Changes to a nanobody against a Pedobacter VRR-NUC domain-containing protein

Target, the VRR-NUC domain-containing protein from Pedobacter: MPLEQPLTFTSEAAMQAAVFQYFWNNHPVTRRRIFHVPNGGSRNKIEAVQLRAQGVVKGITDLICLGDKGFFAIELKVNGGVVSTEQKEIHSLWRSLGHKVYVCWSYEETVEVINKEFNLC

Starting nanobody, numbered sequentially along the chain: QVQLVESGGGLVQAGGSLRLSCAVSGRFFDTLAMGWFRQAPGKEREFVAGITSTGRTTYVADSAKGRFTISRDNAKNSVYLQMDSLKPEDTALYYCAAGYDIAPGLYSRPKEYDYWGQGTQVTVSS

Modelled complex:
């Protein structure tokens, strides 16, 4: 039945972890088909340069998904979050190439999108 | 490449009801946030209602709260505005609009929307 209260997150990382763990634990068919691509975060100048040289790209969506209907991507935001210029440019590029990109502003919205794309109830 | 076509406008008596539809062509309708705006002659375009891509959350302008309901049917690539208890001040050209990446607090801002329809006229007589 419906949740008593929606889950509220103040951190994108916490919401991302909750979504990932929910699908890993409750929908085994989604395992290895939903994953996160790290996109930097090092404050070490040398490491940051090395990561970029190895193919880390700023603005990549938080989750990459291989659904039953094909690839789709999900950018997660908590209340007060902003879709950055770099993120918008990546989203626009991927959409122009024919890929589906969602921006989701809550845990529940994200779960709904993934359920739909994987044809889950 | 997204096109929006509004329909369902017309002349209605005050206190009556009207349902506007917006047919959305193009790919990936279910990734688009949607909004309804209106513009009366000589006035700026005004936010009426908005809905998230999944339909989970709606936003309604104070002038329309309790009277207007926005909904969507992602299987039919359509967005609806149910307008009840219509008043003469609701007379306007109603636009459907679509955007990617609209943050919850920004649905009322026309510049957040990437695509616009040509509008459907609603006229409410007293």
């Amino acid at each position: 039945m419906p949740l008593e209260q929606p889950l509220t997150f103040t951190s994108e990382a916490a919401m991302q972890a909750a979504v990932f763990q929910y699908f890993w634990n409750n929908h085994p068919v989604t395992r290895r088909r939903i994953f996160h691509v790290p996109n930097g975060g090092s404050r070490n100048k040398i490491e940051a340069v090395q990561l970029r040289a190895q193919g880390v790209v700023k603005g990549i969506t938080d989750l990459i998904c291989l659904g039953d209907k094909g690839f789709f991507a999900i950018e997660l935001k908590v209340n007060g979050g902003v879709v950055s210029t770099e993120q918008k440019e990546i989203h626009s590029l991927w959409r122009s190439l024919g890929h589906k990109v969602y921006v989701c502003w809550s845990y529940e919205e994200t779960v709904e999108v993934i359920n739909k794309e994987f044809n889950l109830c | 490449q997204v096109q929006l076509v509004e329909s369902g406008g017309g002349l209605v008596q005050a206190g009556g009801s009207l349902r506007l539809s917006c047919a959305v062509s193009g790919r990936f309708f279910d990734t688009l946030a949607m909004g309804w705006f209106r513009q009366a002659p000589g006035k700026e375009r005004e936010f009426v209602a908005g809905i998230t891509s999944t339909g989970r959350t709606t936003y309604v302008a104070d002038s329309a709260k309790g009277r207007f309901t926005i909904s969507r049917d992602n299987a039919k690539n359509s967005v609806y505005l149910q307008m009840d208890s219509l008043k003469p001040e609701d007379t306007a050209l109603y636009y459907c609009a679509a955007g990617y990446d609209i943050a919850p607090g920004l649905y009322s801002r026309p510049k957040e929307y990437d695509y616009w329809g040509q509008g459907t006229q609603v006229t409410v007589s007293s």

All structures and binding outcomes here were computed, and none was measured experimentally.

1. The predicted grip of the P104L mutant on the target loosened. Pro104, in the binder's CDR3, had rested against Trp105 in a target loop, and with leucine there the nanobody could not be placed reliably. Proline both sits well on an aromatic ring and stiffens a loop, so either loss may have mattered. The starting design remained the parent sequence.

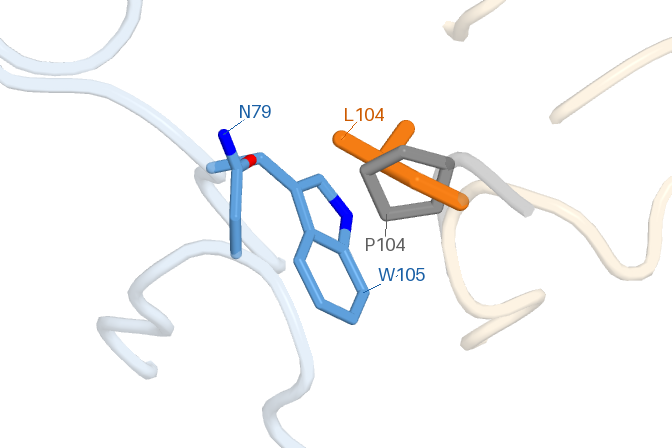
P104L beside target Asn79 and Trp105, with the old side chain gray, the new one orange and target residues blue. Only one of the repeated predictions is pictured each time, with dashes for its possible hydrogen bonds; the text goes by what most predictions agree on, which may be fewer bonds.

2. In the D30L mutant, modelled recognition of the target was poorer. Asp30 of CDR1 had formed salt bridges with target Lys100 and Lys116, despite lying near the target's acidic Glu117. The mutant had no dependable binding geometry, but losing those bridges probably cost more than removing the repulsion gained.

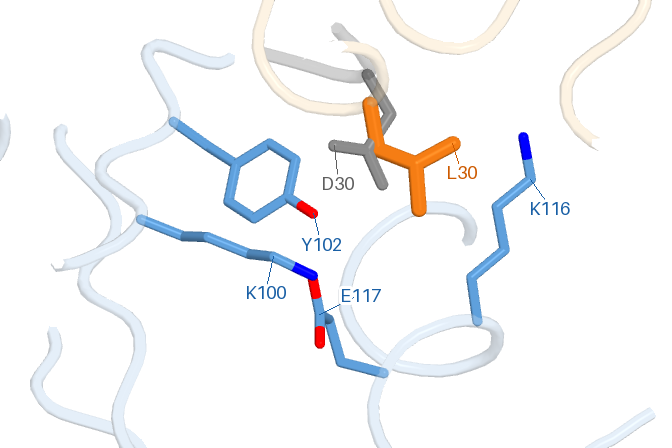
D30L with target Lys100, Tyr102, Lys116 and Glu117.

3. Once R56G was introduced, the computed interaction with the target weakened. Arg56 of CDR2 had lain along the target's helical Glu108, Glu109 and Glu112, pairing its charge with Glu112. Glycine offered this acidic patch no side chain, which may be why the binder's position became uncertain.

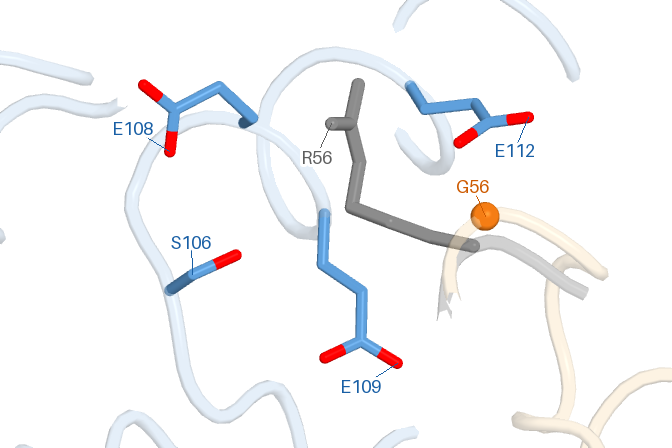
R56G next to target Glu108, Glu109 and Glu112.

4. The T31L mutant was predicted to be a worse binder than the parent sequence. Thr31 of CDR1 had nestled against target Lys100 and Tyr102, whereas the mutant gave no trustworthy complex. Leucine may have been too long for the space.

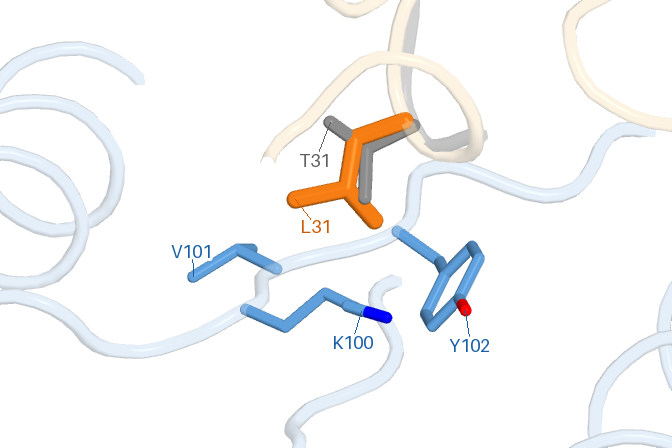
T31L beside target Lys100, Val101 and Tyr102.

5. Predicted binding after T31F deteriorated sharply. An aromatic ring now replaced the small threonine that had met target Lys100 and Tyr102, and again no convincing arrangement emerged. Together with the leucine result, this suggested a tight site that penalized added bulk.

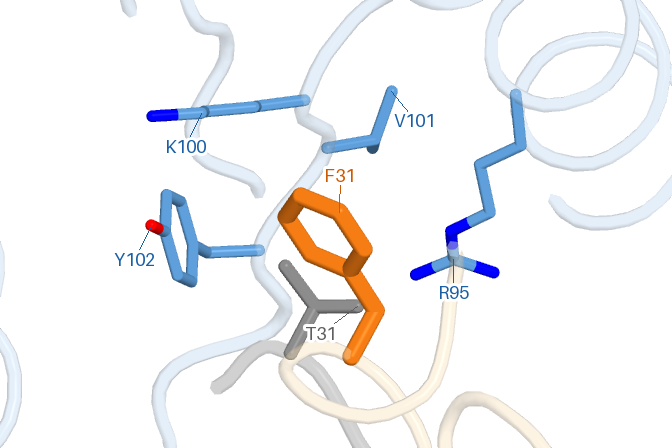
T31F with target Arg95, Lys100, Val101 and Tyr102.

6. For the binder carrying D101Y, modelled association was strongly favored over that of the parent sequence. Asp101 of CDR3 had touched target Val83 and Val103, with a hydrogen bond to His91 and a salt bridge to Arg95. Tyrosine kept the valine contacts, added packing against the target's helical Lys88 and His91, and hydrogen-bonded to His91 and Arg95. Binder Thr54 also came against target Glu112. The ring apparently filled this partly hydrophobic site better while still satisfying its polar groups. This mutant became the parent sequence.

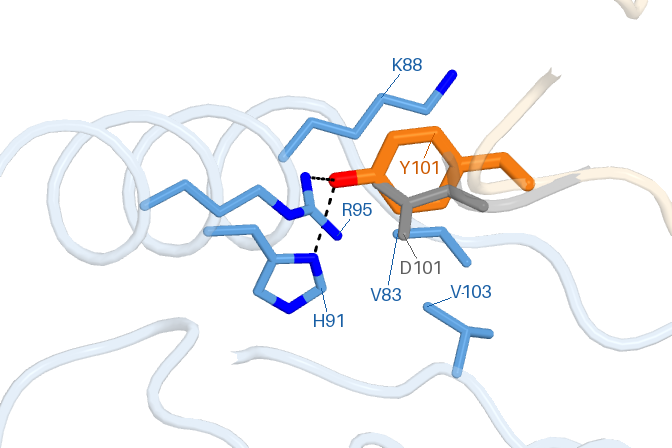
D101Y among target Val83, Lys88, His91, Arg95 and Val103.

7. The computed grip of the Y101F mutant loosened greatly. Only the hydroxyl of binder Tyr101 had been removed, yet the complex could no longer be modelled with confidence. That pointed to the hydrogen bonds with target His91 and Arg95 as a major part of the tyrosine's contribution.

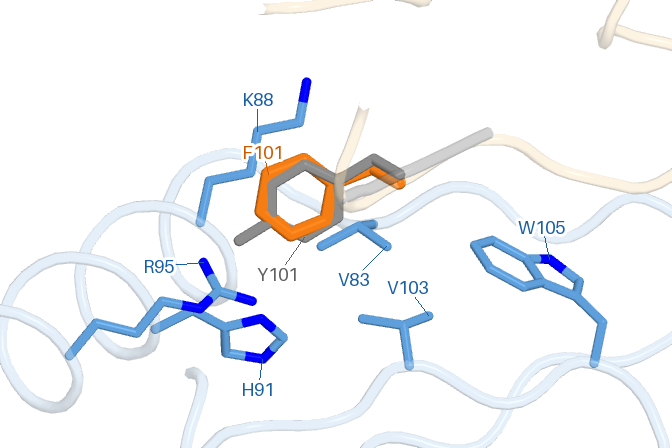
Y101F with target Val83, Lys88, His91, Arg95 and Val103.

8. In the Y100F mutant, predicted recognition of the target was essentially intact. Phenylalanine leaned on target Arg95 as Tyr100 of CDR3 had, although binder Phe28 lost touch with target His99. This hydroxyl seemed dispensable, but the change brought no advantage and was not kept.

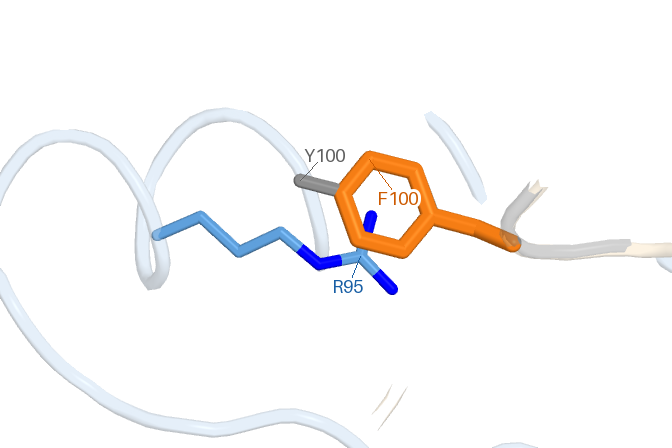
Y100F beside target Arg95.

9. With Y100N in place, the modelled interaction weakened. Asparagine still reached target Arg95, while packing against target Glu112 passed from binder Thr54 to Arg56. The contacts alone did not explain the decline, though an aromatic face may suit the flat, charged end of arginine better than a small amide does.

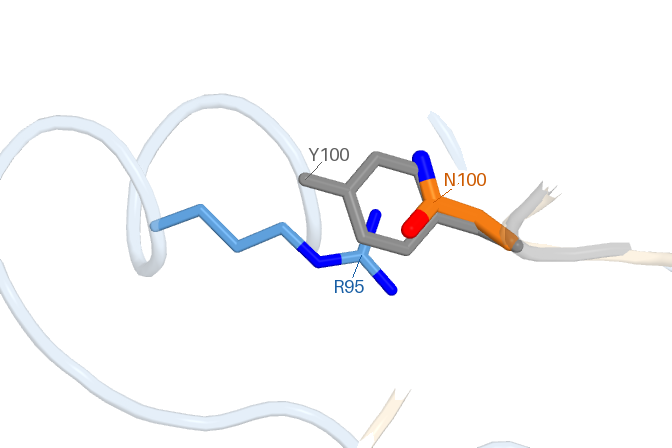
Y100N beside target Arg95.

10. The Y101I mutant was a far worse predicted binder than the parent sequence. Isoleucine preserved contact with target Val83, Lys88 and Val103, but gave up the packing against His91 and the hydrogen bonds to His91 and Arg95. As with phenylalanine, hydrophobic surface alone appeared insufficient.

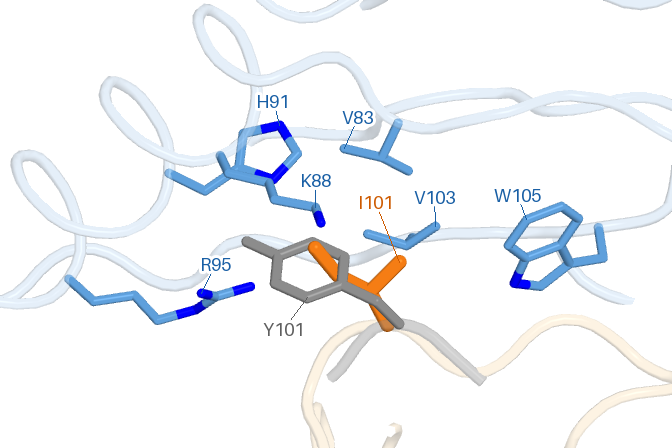
Y101I among target Val83, Lys88, His91, Arg95 and Val103.

11. Computed binding after T31F, this time made alongside Tyr101, deteriorated severely. Binder Thr31 had fitted against target Lys100 and the strand residues Val101 and Tyr102, and the mutant could not be positioned reliably. The improved CDR3 evidently did not offset what was probably crowding at this site.

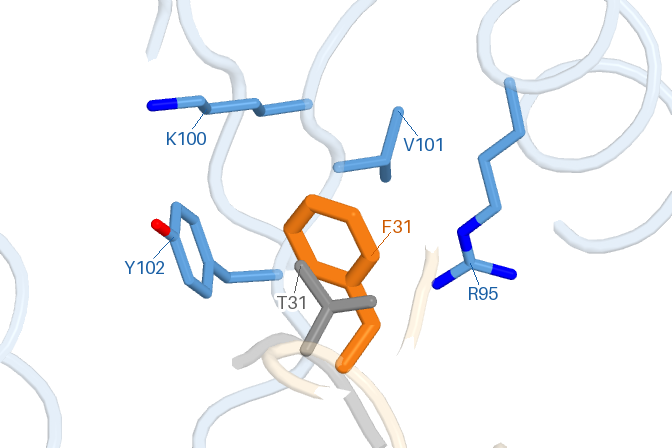
T31F next to target Arg95, Lys100, Val101 and Tyr102.

12. For the binder carrying S53L, predicted association was favored over that of the parent sequence. Ser53 of CDR2 had only grazed target Glu109, whereas leucine settled against target Tyr102, plausibly burying more nonpolar surface. Binder Arg56 gained packing against target Glu112, and the backbone of binder Ile102 regained a hydrogen bond to target Trp105. Binder Tyr101 stopped packing against target His91 but kept its hydrogen bond there. This mutant became the parent sequence.

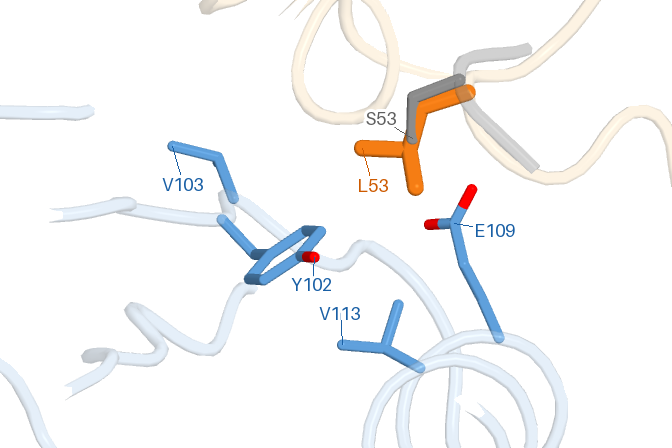
S53L with target Tyr102, Val103, Glu109 and Val113.

13. The modelled grip of the R56G mutant, made in this new background, neither tightened nor loosened appreciably. Binder Arg56 had contacted target Glu108 and formed a salt bridge with Glu112, and glycine made no lasting contact. The same change had hurt the starting design, so Tyr101 and Leu53 may have reduced the dependence on arginine. The parent sequence kept Arg56.

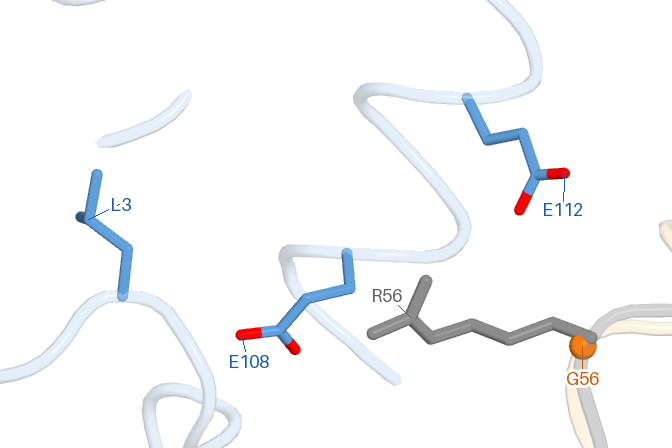
R56G near target Leu3, Glu108 and Glu112.

14. In the F28P mutant, computed recognition of the target was about the same. Phe28 of CDR1 had covered the target loop at Gly98, His99 and Lys100. Proline reached only Lys100, while binder Arg27 came to rest on target Arg95. The lost contacts were perhaps minor or compensated, and the change was not carried forward.

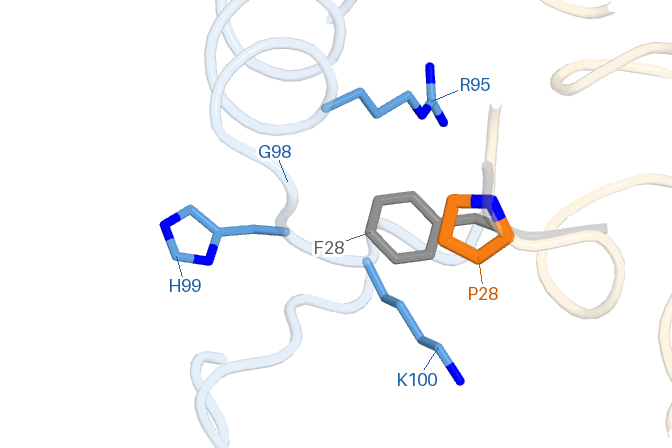
F28P with target Arg95, Gly98, His99 and Lys100.

15. Once R27L was introduced, the predicted interaction persisted largely unaltered. Arg27 of CDR1 had merely brushed target Arg95, Ser96 and Gly98, and leucine found no consistent partner, as would fit a position on the rim of the interface. The parent sequence stayed as it was.

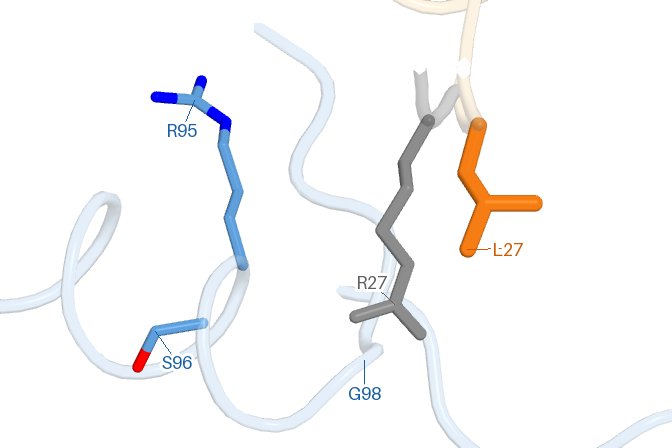
R27L near target Arg95, Ser96 and Gly98.

16. The F28G mutant was expected to bind about as well as the parent sequence. Glycine gave up the ring's contacts with target Gly98, His99 and Lys100, while binder Asp30 gained packing against that lysine. With the proline result, this suggested that Phe28 contributed little despite lying on the target. The change was not retained.

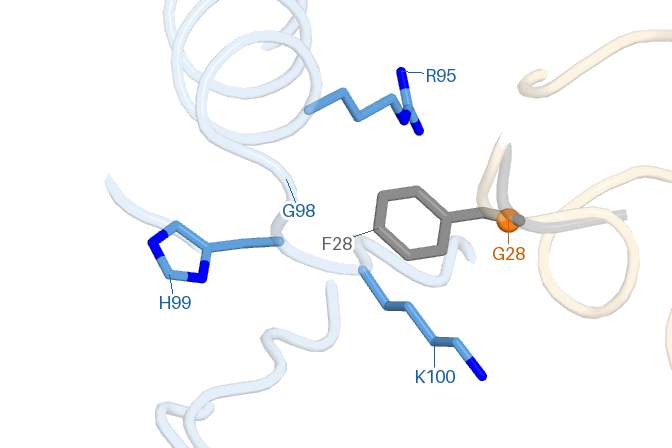
F28G with target Arg95, Gly98, His99 and Lys100.

17. Modelled binding after D30Y deteriorated. Tyrosine lay against target Tyr102 and Lys116, but the aspartate's salt bridges to target Lys100 and Lys116 were gone. Binder Arg56 also left target Glu108, and binder Ile102 lost its backbone hydrogen bond to target Trp105. As with leucine, a larger neutral side chain seemed a poor substitute for the negative charge, and Asp30 stayed.

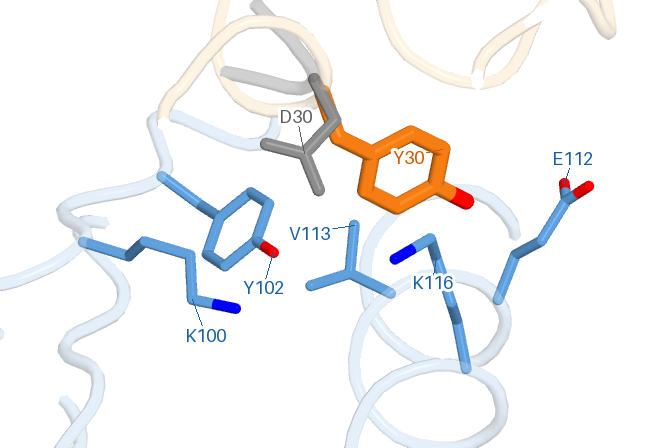
D30Y among target Lys100, Tyr102, Glu112, Val113 and Lys116.

The best design overall carried D101Y/S53L and was predicted to bind far better than the starting nanobody, with a confidently modelled interface.

Its sequence was: QVQLVESGGGLVQAGGSLRLSCAVSGRFFDTLAMGWFRQAPGKEREFVAGITLTGRTTYVADSAKGRFTISRDNAKNSVYLQMDSLKPEDTALYYCAAGYYIAPGLYSRPKEYDYWGQGTQVTVSS

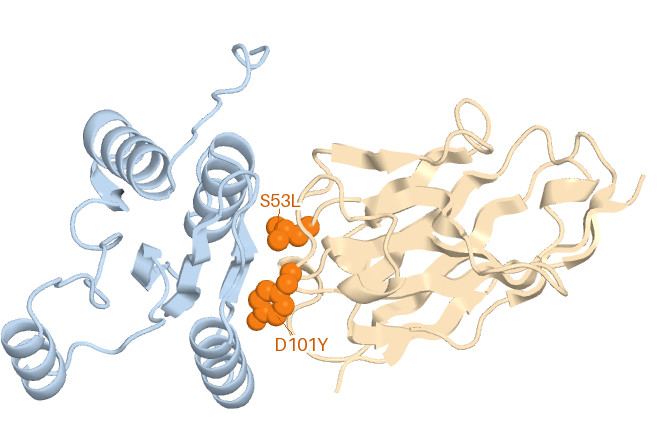
The whole final complex, with the target pale blue, the binder pale orange and the side chains changed by D101Y/S53L as orange spheres.

Above all, the predictions favored tyrosine at binder position 101, with its ring against target Val83, Lys88 and Val103 and hydrogen bonds to His91 and Arg95. They also favored a hydrophobic leucine at binder position 53 against target Tyr102, an acidic side chain at 30 to pair with target Lys100 and Lys116, and an aromatic ring at 100 beside target Arg95. A small residue such as threonine suited binder position 31. Proline was preferred to leucine at 104, where the binder's Ile102 to Pro104 stretch met target Trp105.

The changes to avoid, according to the predictions, were purely hydrophobic side chains at binder position 101, added bulk at 31, and loss of the charge at 30, the ring at 100 or the proline at 104. Binder Arg56, facing the target's acidic helix, mattered in the starting design but became dispensable once Tyr101 and Leu53 were present. In that background, binder positions 27 and 28 also tolerated the changes tried, without any predicted gain.